# Mutating a minibinder against a Gfo/Idh/MocA family protein

The target is a Gfo/Idh/MocA family protein from Bacteroidota.

Target sequence: MQLVKVGLCAFGMSGKVFHAPFLNEHPGFFMSAVVERTKEDSKEKYPEAVIYRSVEDMLQQSDIEVVVVNTPVQTHFEYAKMALEAGKNVIVEKPFTVNAKEAEELVQLAEDKGLFLSVYQNRRFDRDFLQVQKILNDKKIGEIKEAEIRFDRFRT

Starting binder, 68 residues: ISIEEIKIAADYLAEGQLNKDEFKEIFVKLIKKYEKEYGIEISIEELIDRLRYAQQYFKLKEFLQKKQ

Structure prediction before any mutation:
Amino acid sequence: MQLVKVGLCAFGMSGKVFHAPFLNEHPGFFMSAVVERTKEDSKEKYPEAVIYRSVEDMLQQSDIEVVVVNTPVQTHFEYAKMALEAGKNVIVEKPFTVNAKEAEELVQLAEDKGLFLSVYQNRRFDRDFLQVQKILNDKKIGEIKEAEIRFDRFRT
Amino acid sequence: ISIEEIKIAADYLAEGQLNKDEFKEIFVKLIKKYEKEYGIEISIEELIDRLRYAQQYFKLKEFLQKKQ
């Protein structure tokens, strides 16, 4: 399987600015389906992606292998569950679900069906953000100290 | 956001698939293209979100390859 076919549950900001551009640039993926309930915004840049008016229609009628749940968090459990029940692999945007019981049910369903399910952990994200920020700050401080040493050399 | 900041974040998050230089170059290209197209500067927080989603796509691809 050289090309993984991907469907987006929405074409809002994250779909327009990250998911679709990333899938378009990576040679292993193809965004073949997108849900837009009323608009056709994806058509300009992604005319090869078929527009569906609901997640249900996309699951029933498309040949996607992966569903990206990039909709509001209140829909994450329902759409992820529908996709897993339809035999599709699932990537869910943060936050994963609104409660732990829903998350446990989705994880168990994915394991039972042998499907991929992304599990996004807010604590890991926060740790990664703080650590990256620290690395950048440490490099900035090092650059300032190097400049101060040069100035001191010229003054003496 | 600078190219150096993108690469540092990618290096820190370089568990598994993100450690490839080709990916870092593609990701730098995507971020800078986005900033130019929309006339904005993304935050470090948003950069990490995008890197984490890219990681999930790579993990998915590995998962599908292991299914044989």
């Amino acid at each position: 399987m050289q090309l993984v076919k991907v469907g987006l549950c929405a074409f809002g900001m994250s779909g327009k600015v990250f998911h679709a551009p990333f899938l378009n640039e990576h040679p292993g993926f193809f965004m073949s389906a997108v849900v837009e309930r009323t608009k056709e915004d994806s058509k300009e840049k992604y005319p090869e992606a078929v527009i569906y008016r609901s997640v249900e229609d996309m699951l029933q009628q498309s040949d996607i292998e992966v569903v990206v749940v990039n909709t509001p968090v209140q829909t994450h459990f329902e759409y992820a569950k529908m996709a897993l029940e339809a035999g599709k692999n699932v990537i869910v945007e943060k936050p994963f679900t609104v409660n732990a019981k829903e998350a446990e049910e989705l994880v168990q369903l994915a394991e039972d069906k042998g499907l991929f399910l992304s599990v996004y952990q807010n604590r890991r994200f926060d740790r990664d953000f703080l650590q990256v920020q620290k690395i950048l700050n440490d490099k900035k401080i090092g650059e300032i100290k190097e400049a101060e040493i040069r100035f001191d050399r010229f003054r003496t | 956001i600078s190219i150096e900041e993108i690469k540092i974040a990618a290096d820190y998050l370089a568990e598994g698939q993100l450690n490839k230089d080709e990916f870092k170059e593609i990701f730098v290209k995507l971020i800078k293209k986005y900033e130019k197209e929309y006339g904005i500067e993304i935050s470090i927080e948003e950069l990490i979100d995008r890197l984490r989603y890219a990681q999930q796509y790579f993990k998915l691809k590995e998962f599908l390859q292991k299914k044989q």

All structures here are modeled, and every effect on binding is a computed estimate that no experiment has tested.

## Helix 3 and the helices beside it

The first design combines F27→Y in helix 2 with Y57→F in helix 3. Against the baseline, initially the starting binder, the predicted advantage goes to the baseline. Binder Y57 lies among target F22, L23, F29, V68 and I91 and hydrogen-bonds to H19. Phenylalanine keeps the hydrophobic contacts but, lacking the hydroxyl, loses H19. Binder position 27 trades a faint touch on target F18 for contact with L136, and the pose shifts. The lost hydrogen bond is a plausible cost, though neither mutation is isolated.

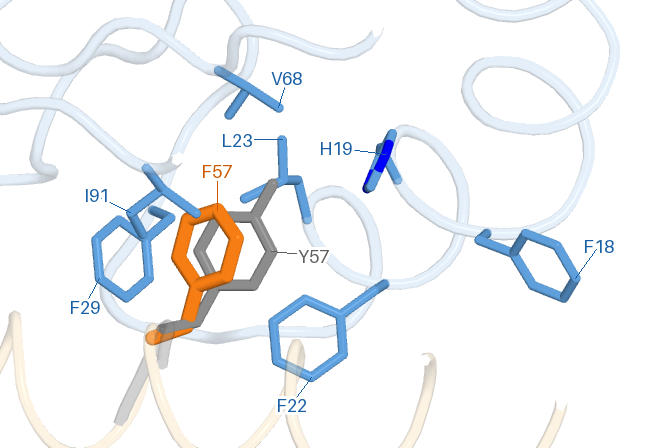
Y57→F beside target H19, F22, L23 and F29, with the old side chain gray, the new one orange and target residues blue. Throughout, dashed lines are the polar contacts of just the one model drawn; the text goes by what most predictions agree on, which may be fewer bonds.

Predicted affinity after Q56→T stands below the baseline's. In helix 3, the binder's glutamine rests against target S118, whereas threonine meets I91 and F116 instead. Its shorter reach may be the problem, and a side chain branched so near the backbone is also less comfortable in a helix.

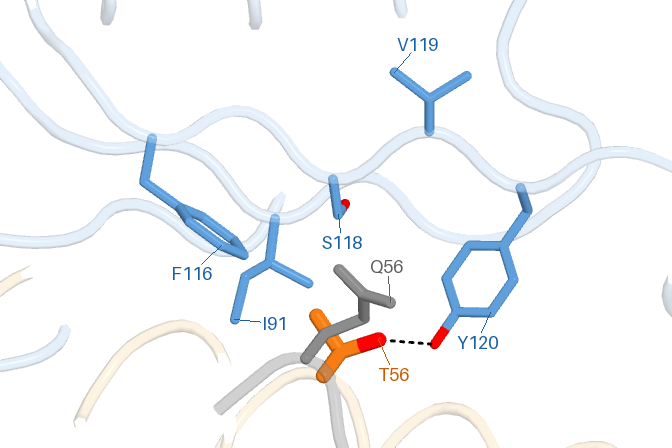
Q56→T with target I91, F116 and S118.

Taken alone, the I48→W design is predicted to bind less tightly than the baseline. Binder I48 sits against a hydrophobic patch of target F125, F129 and V132. Tryptophan keeps F129 and V132 but exchanges F125 for the charged D128, and some helix 1 contacts disappear. The large ring probably fits this patch less neatly.

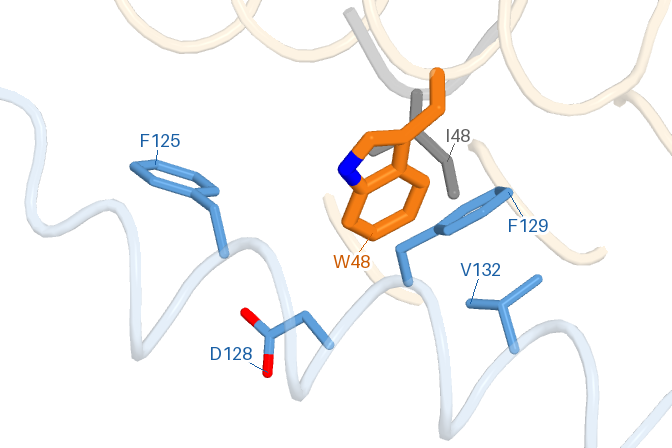
I48→W with target F125, D128, F129 and V132.

With Q56→F, modeled binding holds steady, and the baseline is kept. Unlike threonine, phenylalanine preserves the contact with target S118, while also reaching I91 and Y120. There seems to be room for a ring here, but added contact brings no evident gain.

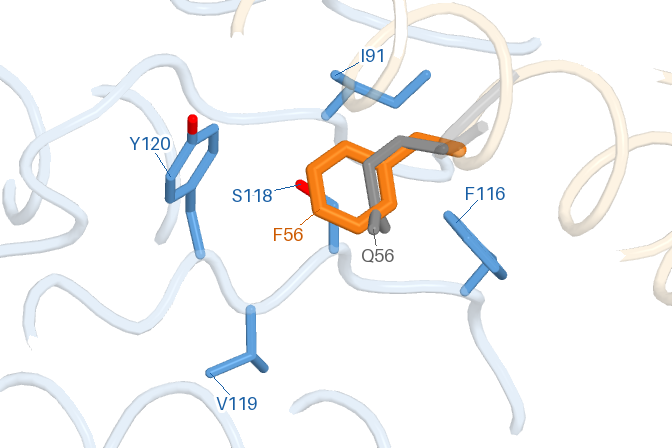
Q56→F with target I91, S118 and Y120.

The modeled complex bearing E45→M and F58→K, both in helix 3, is likely looser than the baseline's. Binder E45 lies against target F125 and F129, and binder F58 against F22 and H26. Neither replacement holds a steady contact, and the pose moves. Binder R52 gains a salt bridge to target D126, apparently too little to offset leaving both aromatic patches.

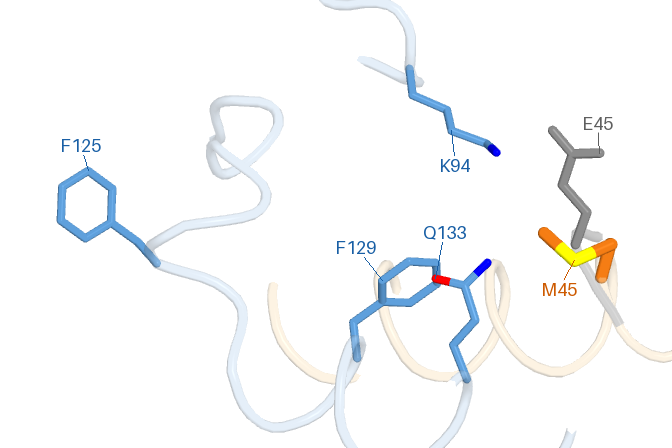
E45→M near target F125 and F129.

As for E5→K in helix 1, the binder is expected to bind about as well as before, so the mutation is not kept. Both side chains lean on target L136. Reversing the charge may matter little because leucine is neutral and either residue can offer it a short hydrocarbon stretch.

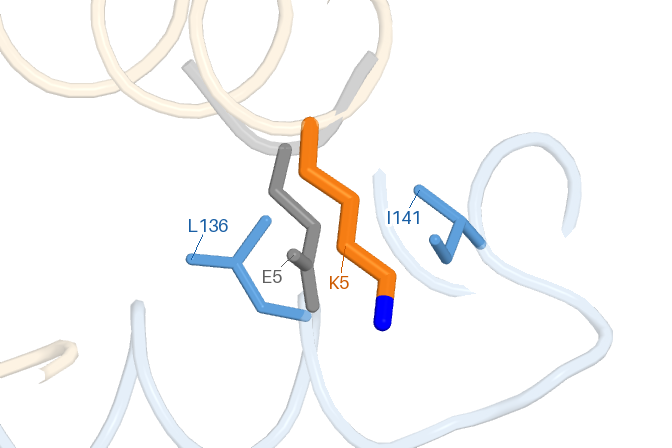
E5→K beside target L136.

F27→I with D49→M versus the baseline is a predicted tie, and the baseline stays. In helix 3, methionine keeps the aspartate's contacts with target K94 and F125 but cannot form its salt bridge to K94. Binder I27 only grazes target L136. The pose also shifts, bringing binder I3 onto target F22, E25 and H26, so gains and losses may be canceling.

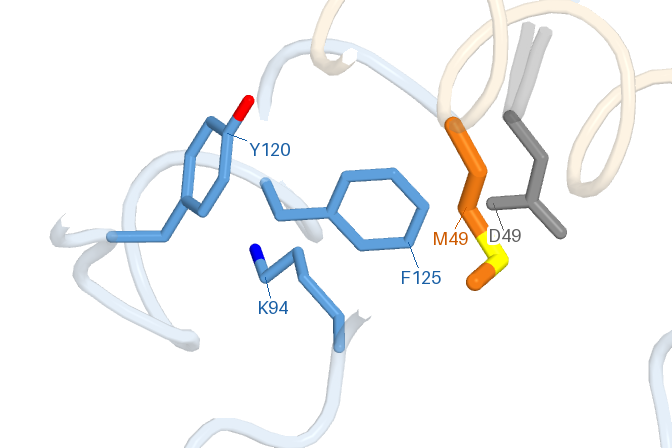
D49→M with target K94 and F125.

## The C-terminal half of helix 3

Computed affinity after Y57→T and L60→S falls far below the baseline's. Binder Y57 fills the pocket by target H19 and F29, and binder L60 covers target V66, N89 and F116. With small polar residues at both positions, the binder has no reliable placement, so no new contacts can be described. Removing so much hydrophobic surface probably undermines the anchoring of helix 3.

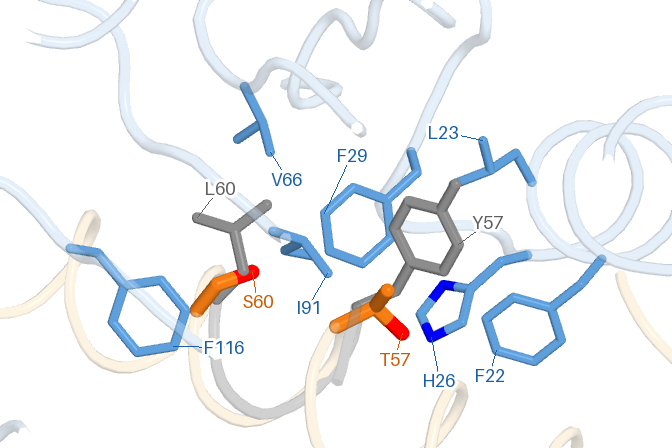
Y57→T and L60→S with target F22, F29, V66 and F116.

The L60→H design, on its own, is predicted to bind far less tightly than the baseline. Again the model cannot settle on a dependable pose. Histidine is close to leucine in size but polar and flat, which suggests that the surface around target V66 and F116 needs a nonpolar partner of suitable shape.

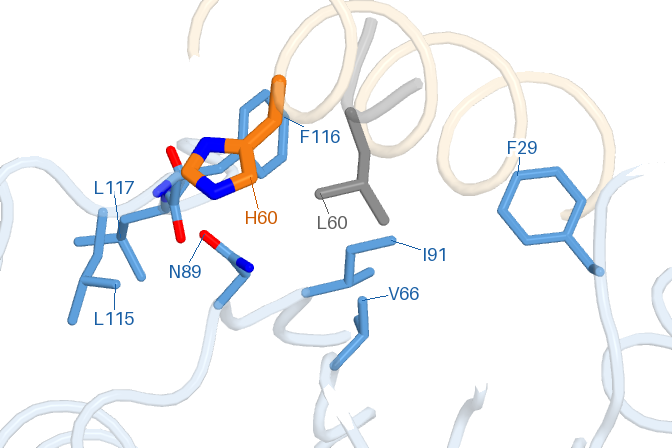
L60→H, laid onto the earlier design's pose, with target V66, N89 and F116.

With Y57→E, predicted binding deteriorates versus the baseline. Of the tyrosine's partners on the target, glutamate retains only F22, losing the H19 hydrogen bond along with L23, F29, V68 and I91. A carboxylate is costly to bury and probably cannot replace a ring in this largely hydrophobic pocket.

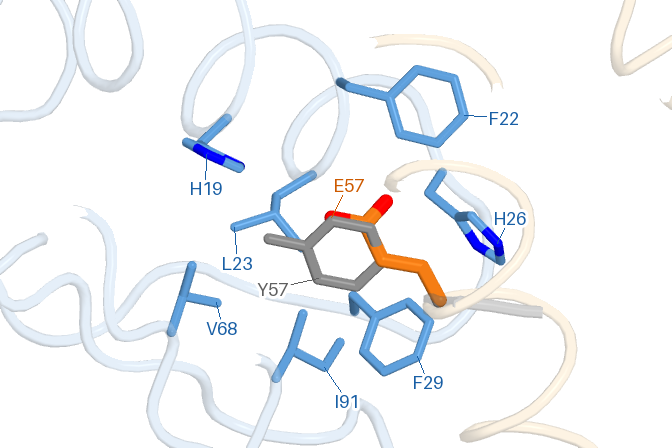
Y57→E with target H19, F22, L23 and F29.

The complex carrying A54→V and L60→Y is likely looser than the baseline's in the model. Binder Y60 keeps the leucine's partners, reaches target V4, and hydrogen-bonds to E65 and N89. However, binder V54 loses the alanine's contact with target F22 and merely brushes H26, and the pose shifts. Either enlargement could be unseating the helix, and the new hydrogen bonds do not rescue the pair.

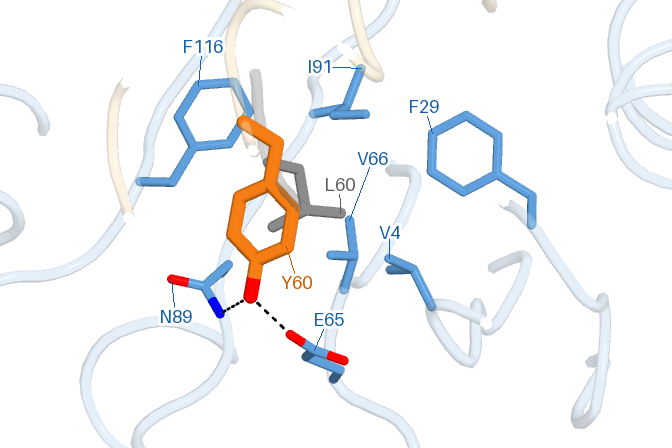
L60→Y with target V4, E65, V66, N89 and F116.

As for L64→F, the binder ends up with weaker predicted binding. Leucine, near the end of helix 3, touches target V4, and phenylalanine adds E65, V66 and N89. Meanwhile binder E45 and I48 lose target F125, and binder K61 loses F29. The larger ring may win its local contacts at the expense of the fit along the helix.

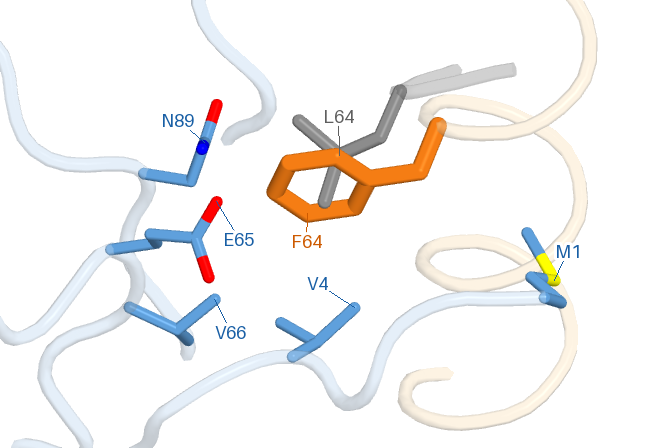
L64→F with target V4, E65, V66 and N89.

F63→K versus the baseline gives the predicted advantage to the mutant, which becomes the new baseline. The binder's phenylalanine lies on target G114, L115 and F116. Lysine stays against F116 and hydrogen-bonds to the backbone of L115, plausibly a good match for a loop with an accessible carbonyl. The pose shifts too: binder I3 meets target F22, E25 and H26, while binder E5 and I8 leave L136 and I135. Binder E4 also moves away from the like-charged target E143, so the benefit may not be purely local.

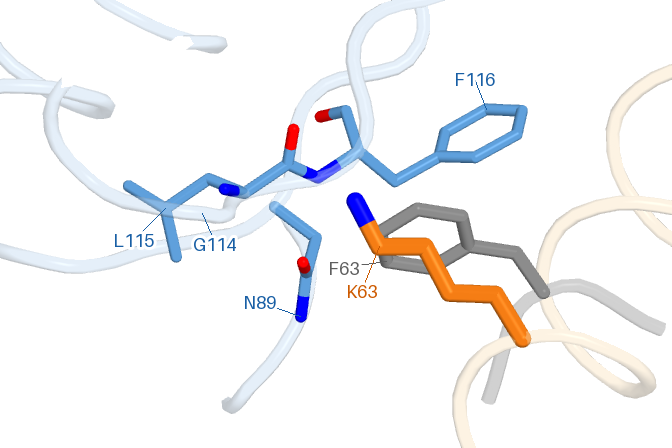
F63→K with target G114, L115 and F116.

Modeled affinity after K61→M stands above the baseline's, and the mutation is carried forward. In the current pose, binder K61 contacts target V4, G28 and F29. Methionine keeps these and adds H26. It is similarly long and flexible but uncharged, which likely suits this mostly nonpolar spot.

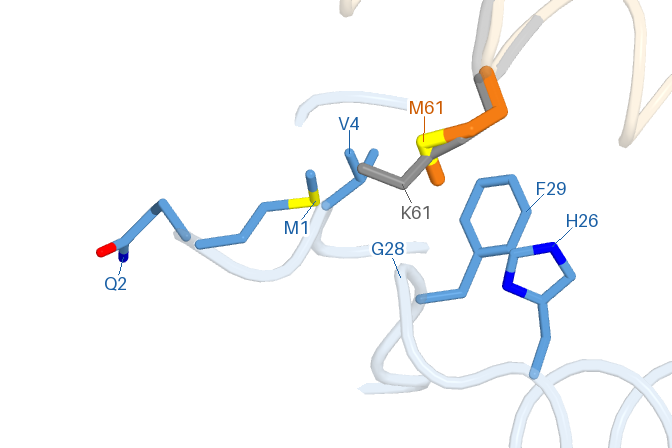
K61→M with target V4, H26, G28 and F29.

Taken alone, L64→H is expected to bind far less tightly than the baseline. Histidine still touches target V4, but the pose changes: binder I3 leaves target F22, E25 and H26, and helix 1 returns toward I135 and L136. A polar ring may be a poor partner for valine, though the local contact does not explain so large a drop.

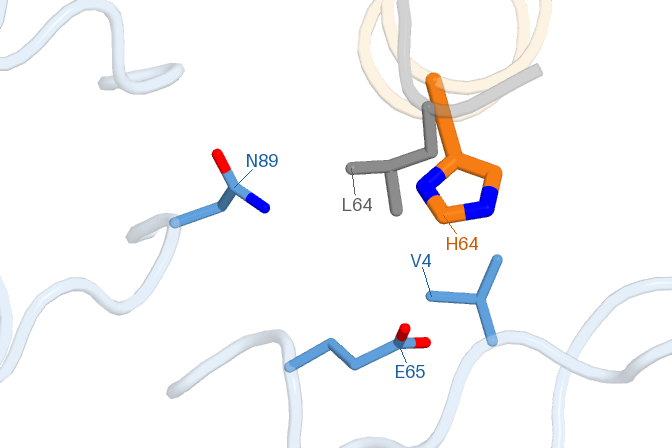
L64→H beside target V4.

## Helix 2 and its surroundings

With G16→D and Y34→A, computed binding holds steady, and neither is kept. In the loop after helix 1, binder G16 hardly reaches target Q131. Aspartate forms salt bridges to target R124 and R127 but sits near the like-charged D128. In helix 2, alanine gives up the tyrosine's contact with target V17. The effects may offset each other, or each may be small.

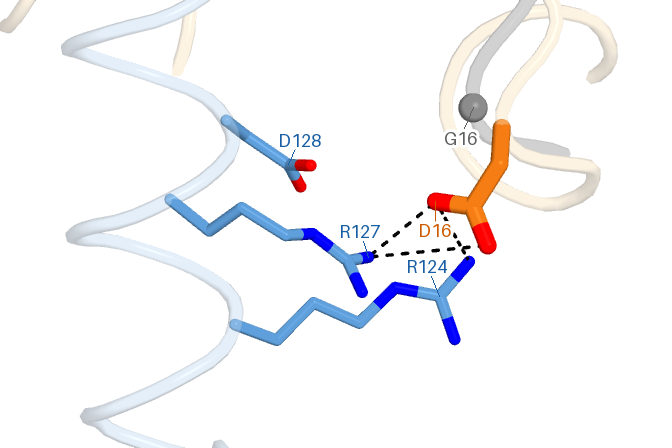
G16→D with target R124, R127 and D128.

The predicted complex with E46→Q and R50→Y, both in helix 3, is likely tighter than the baseline's, and both mutations are adopted. Binder E46 has no stable partner, whereas glutamine reaches target F18. Binder R50 lies on target V17 and F18, and tyrosine on F18 and F22. Neutral side chains plausibly suit this aromatic surface, though the credit cannot be divided. Elsewhere, binder K33 gains a salt bridge to target E25, while binder E45 loses one to K94.

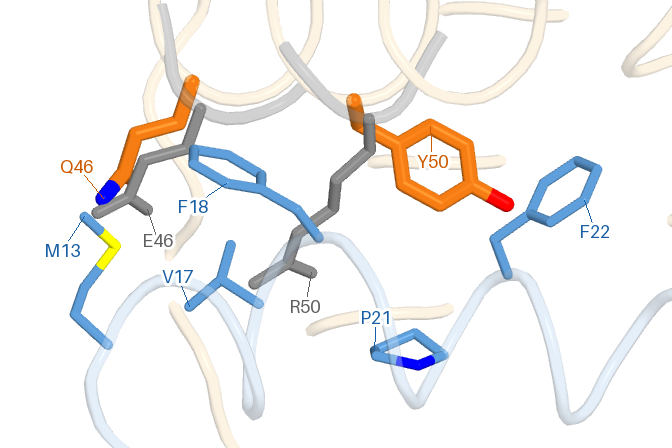
R50→Y and E46→Q near target V17, F18 and F22, with the old binder laid onto the new pose.

As for K33→M in helix 2, the binder ends up with far weaker predicted binding. Methionine loses the lysine's salt bridge to target E25 and finds no lasting contact. The pose shifts, taking binder I3 off target F22, H26 and P27. The charge pair may help hold this side of the binder in place.

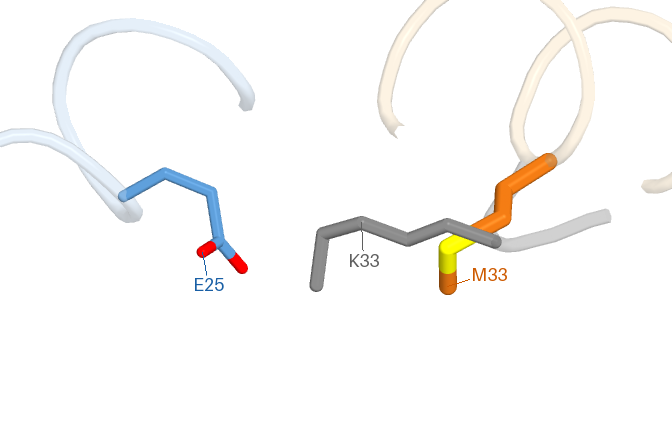
K33→M near target E25.

I1→M with F27→I versus the baseline gives the predicted advantage to the mutant, and both are kept. At the binder's N-terminus, isoleucine skims target E25, and methionine only skims E25 and V17. Binder F27 has no steady contact in this baseline, while isoleucine settles against target L136. That hydrophobic pairing is a plausible contributor, but it is not isolated, and F27→I earlier belonged to a tie with a different partner mutation and baseline.

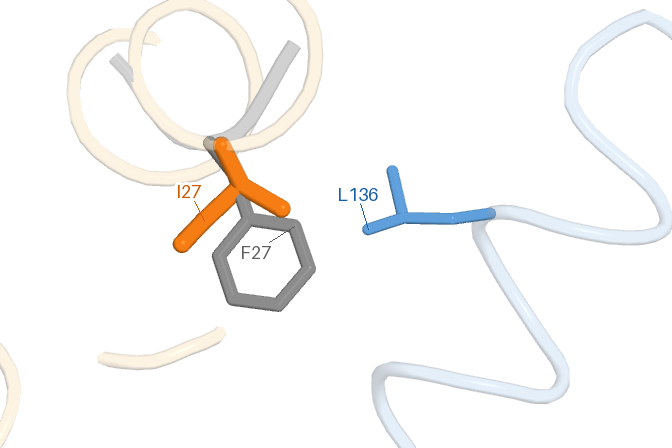
F27→I beside target L136, with the old binder laid onto the new pose.

## The interface as a whole

The best design carries I1→M, F27→I, E46→Q, R50→Y, K61→M and F63→K. It is predicted to bind far better than the starting binder, with a confidently modeled interface.

Final sequence: MSIEEIKIAADYLAEGQLNKDEFKEIIVKLIKKYEKEYGIEISIEQLIDYLRYAQQYFKLMEKLQKKQ

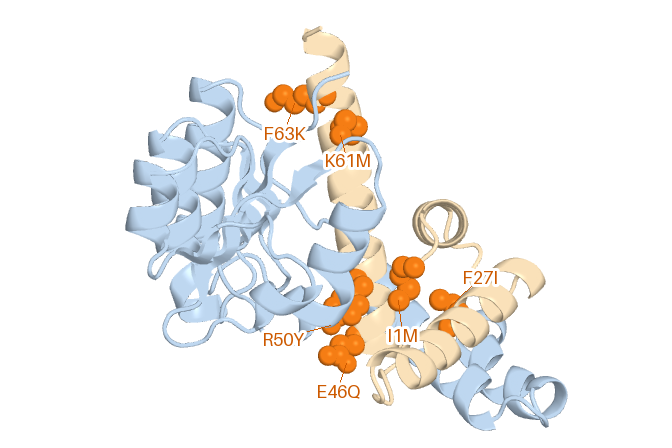
The final complex, with the target pale blue, the binder pale orange and side chains that differ from the start as orange spheres.

The predictions favor an interface carried by helix 3. At its center is a tyrosine at binder position 57, whose ring sits among target F22, L23, F29, V68 and I91 while its hydroxyl bonds to H19. Binder Y53, never mutated, lies alongside on target F18, H19 and Y120. Moderately sized nonpolar residues suit the neighboring sites: binder I48 on target F129, L60 on V66 and F116, M61 on V4 and F29, and L64 on V4. Binder Q46 and Y50 are favored as a pair near target F18, and I27 against target L136 is favored in combination with M1.

The modeled designs also favor lysine at binder position 63, where it bonds to the target backbone at G114 and L115. Lysine is preferred to methionine at position 33 too, although its salt bridge to target E25 is not evident in the final model.

The predictions argue against histidine at binder positions 60 and 64, glutamate at 57, threonine at 56, and bulky rings at 48 and 64. Additional contacts are not enough by themselves, since several designs gain them locally while losing their fit elsewhere.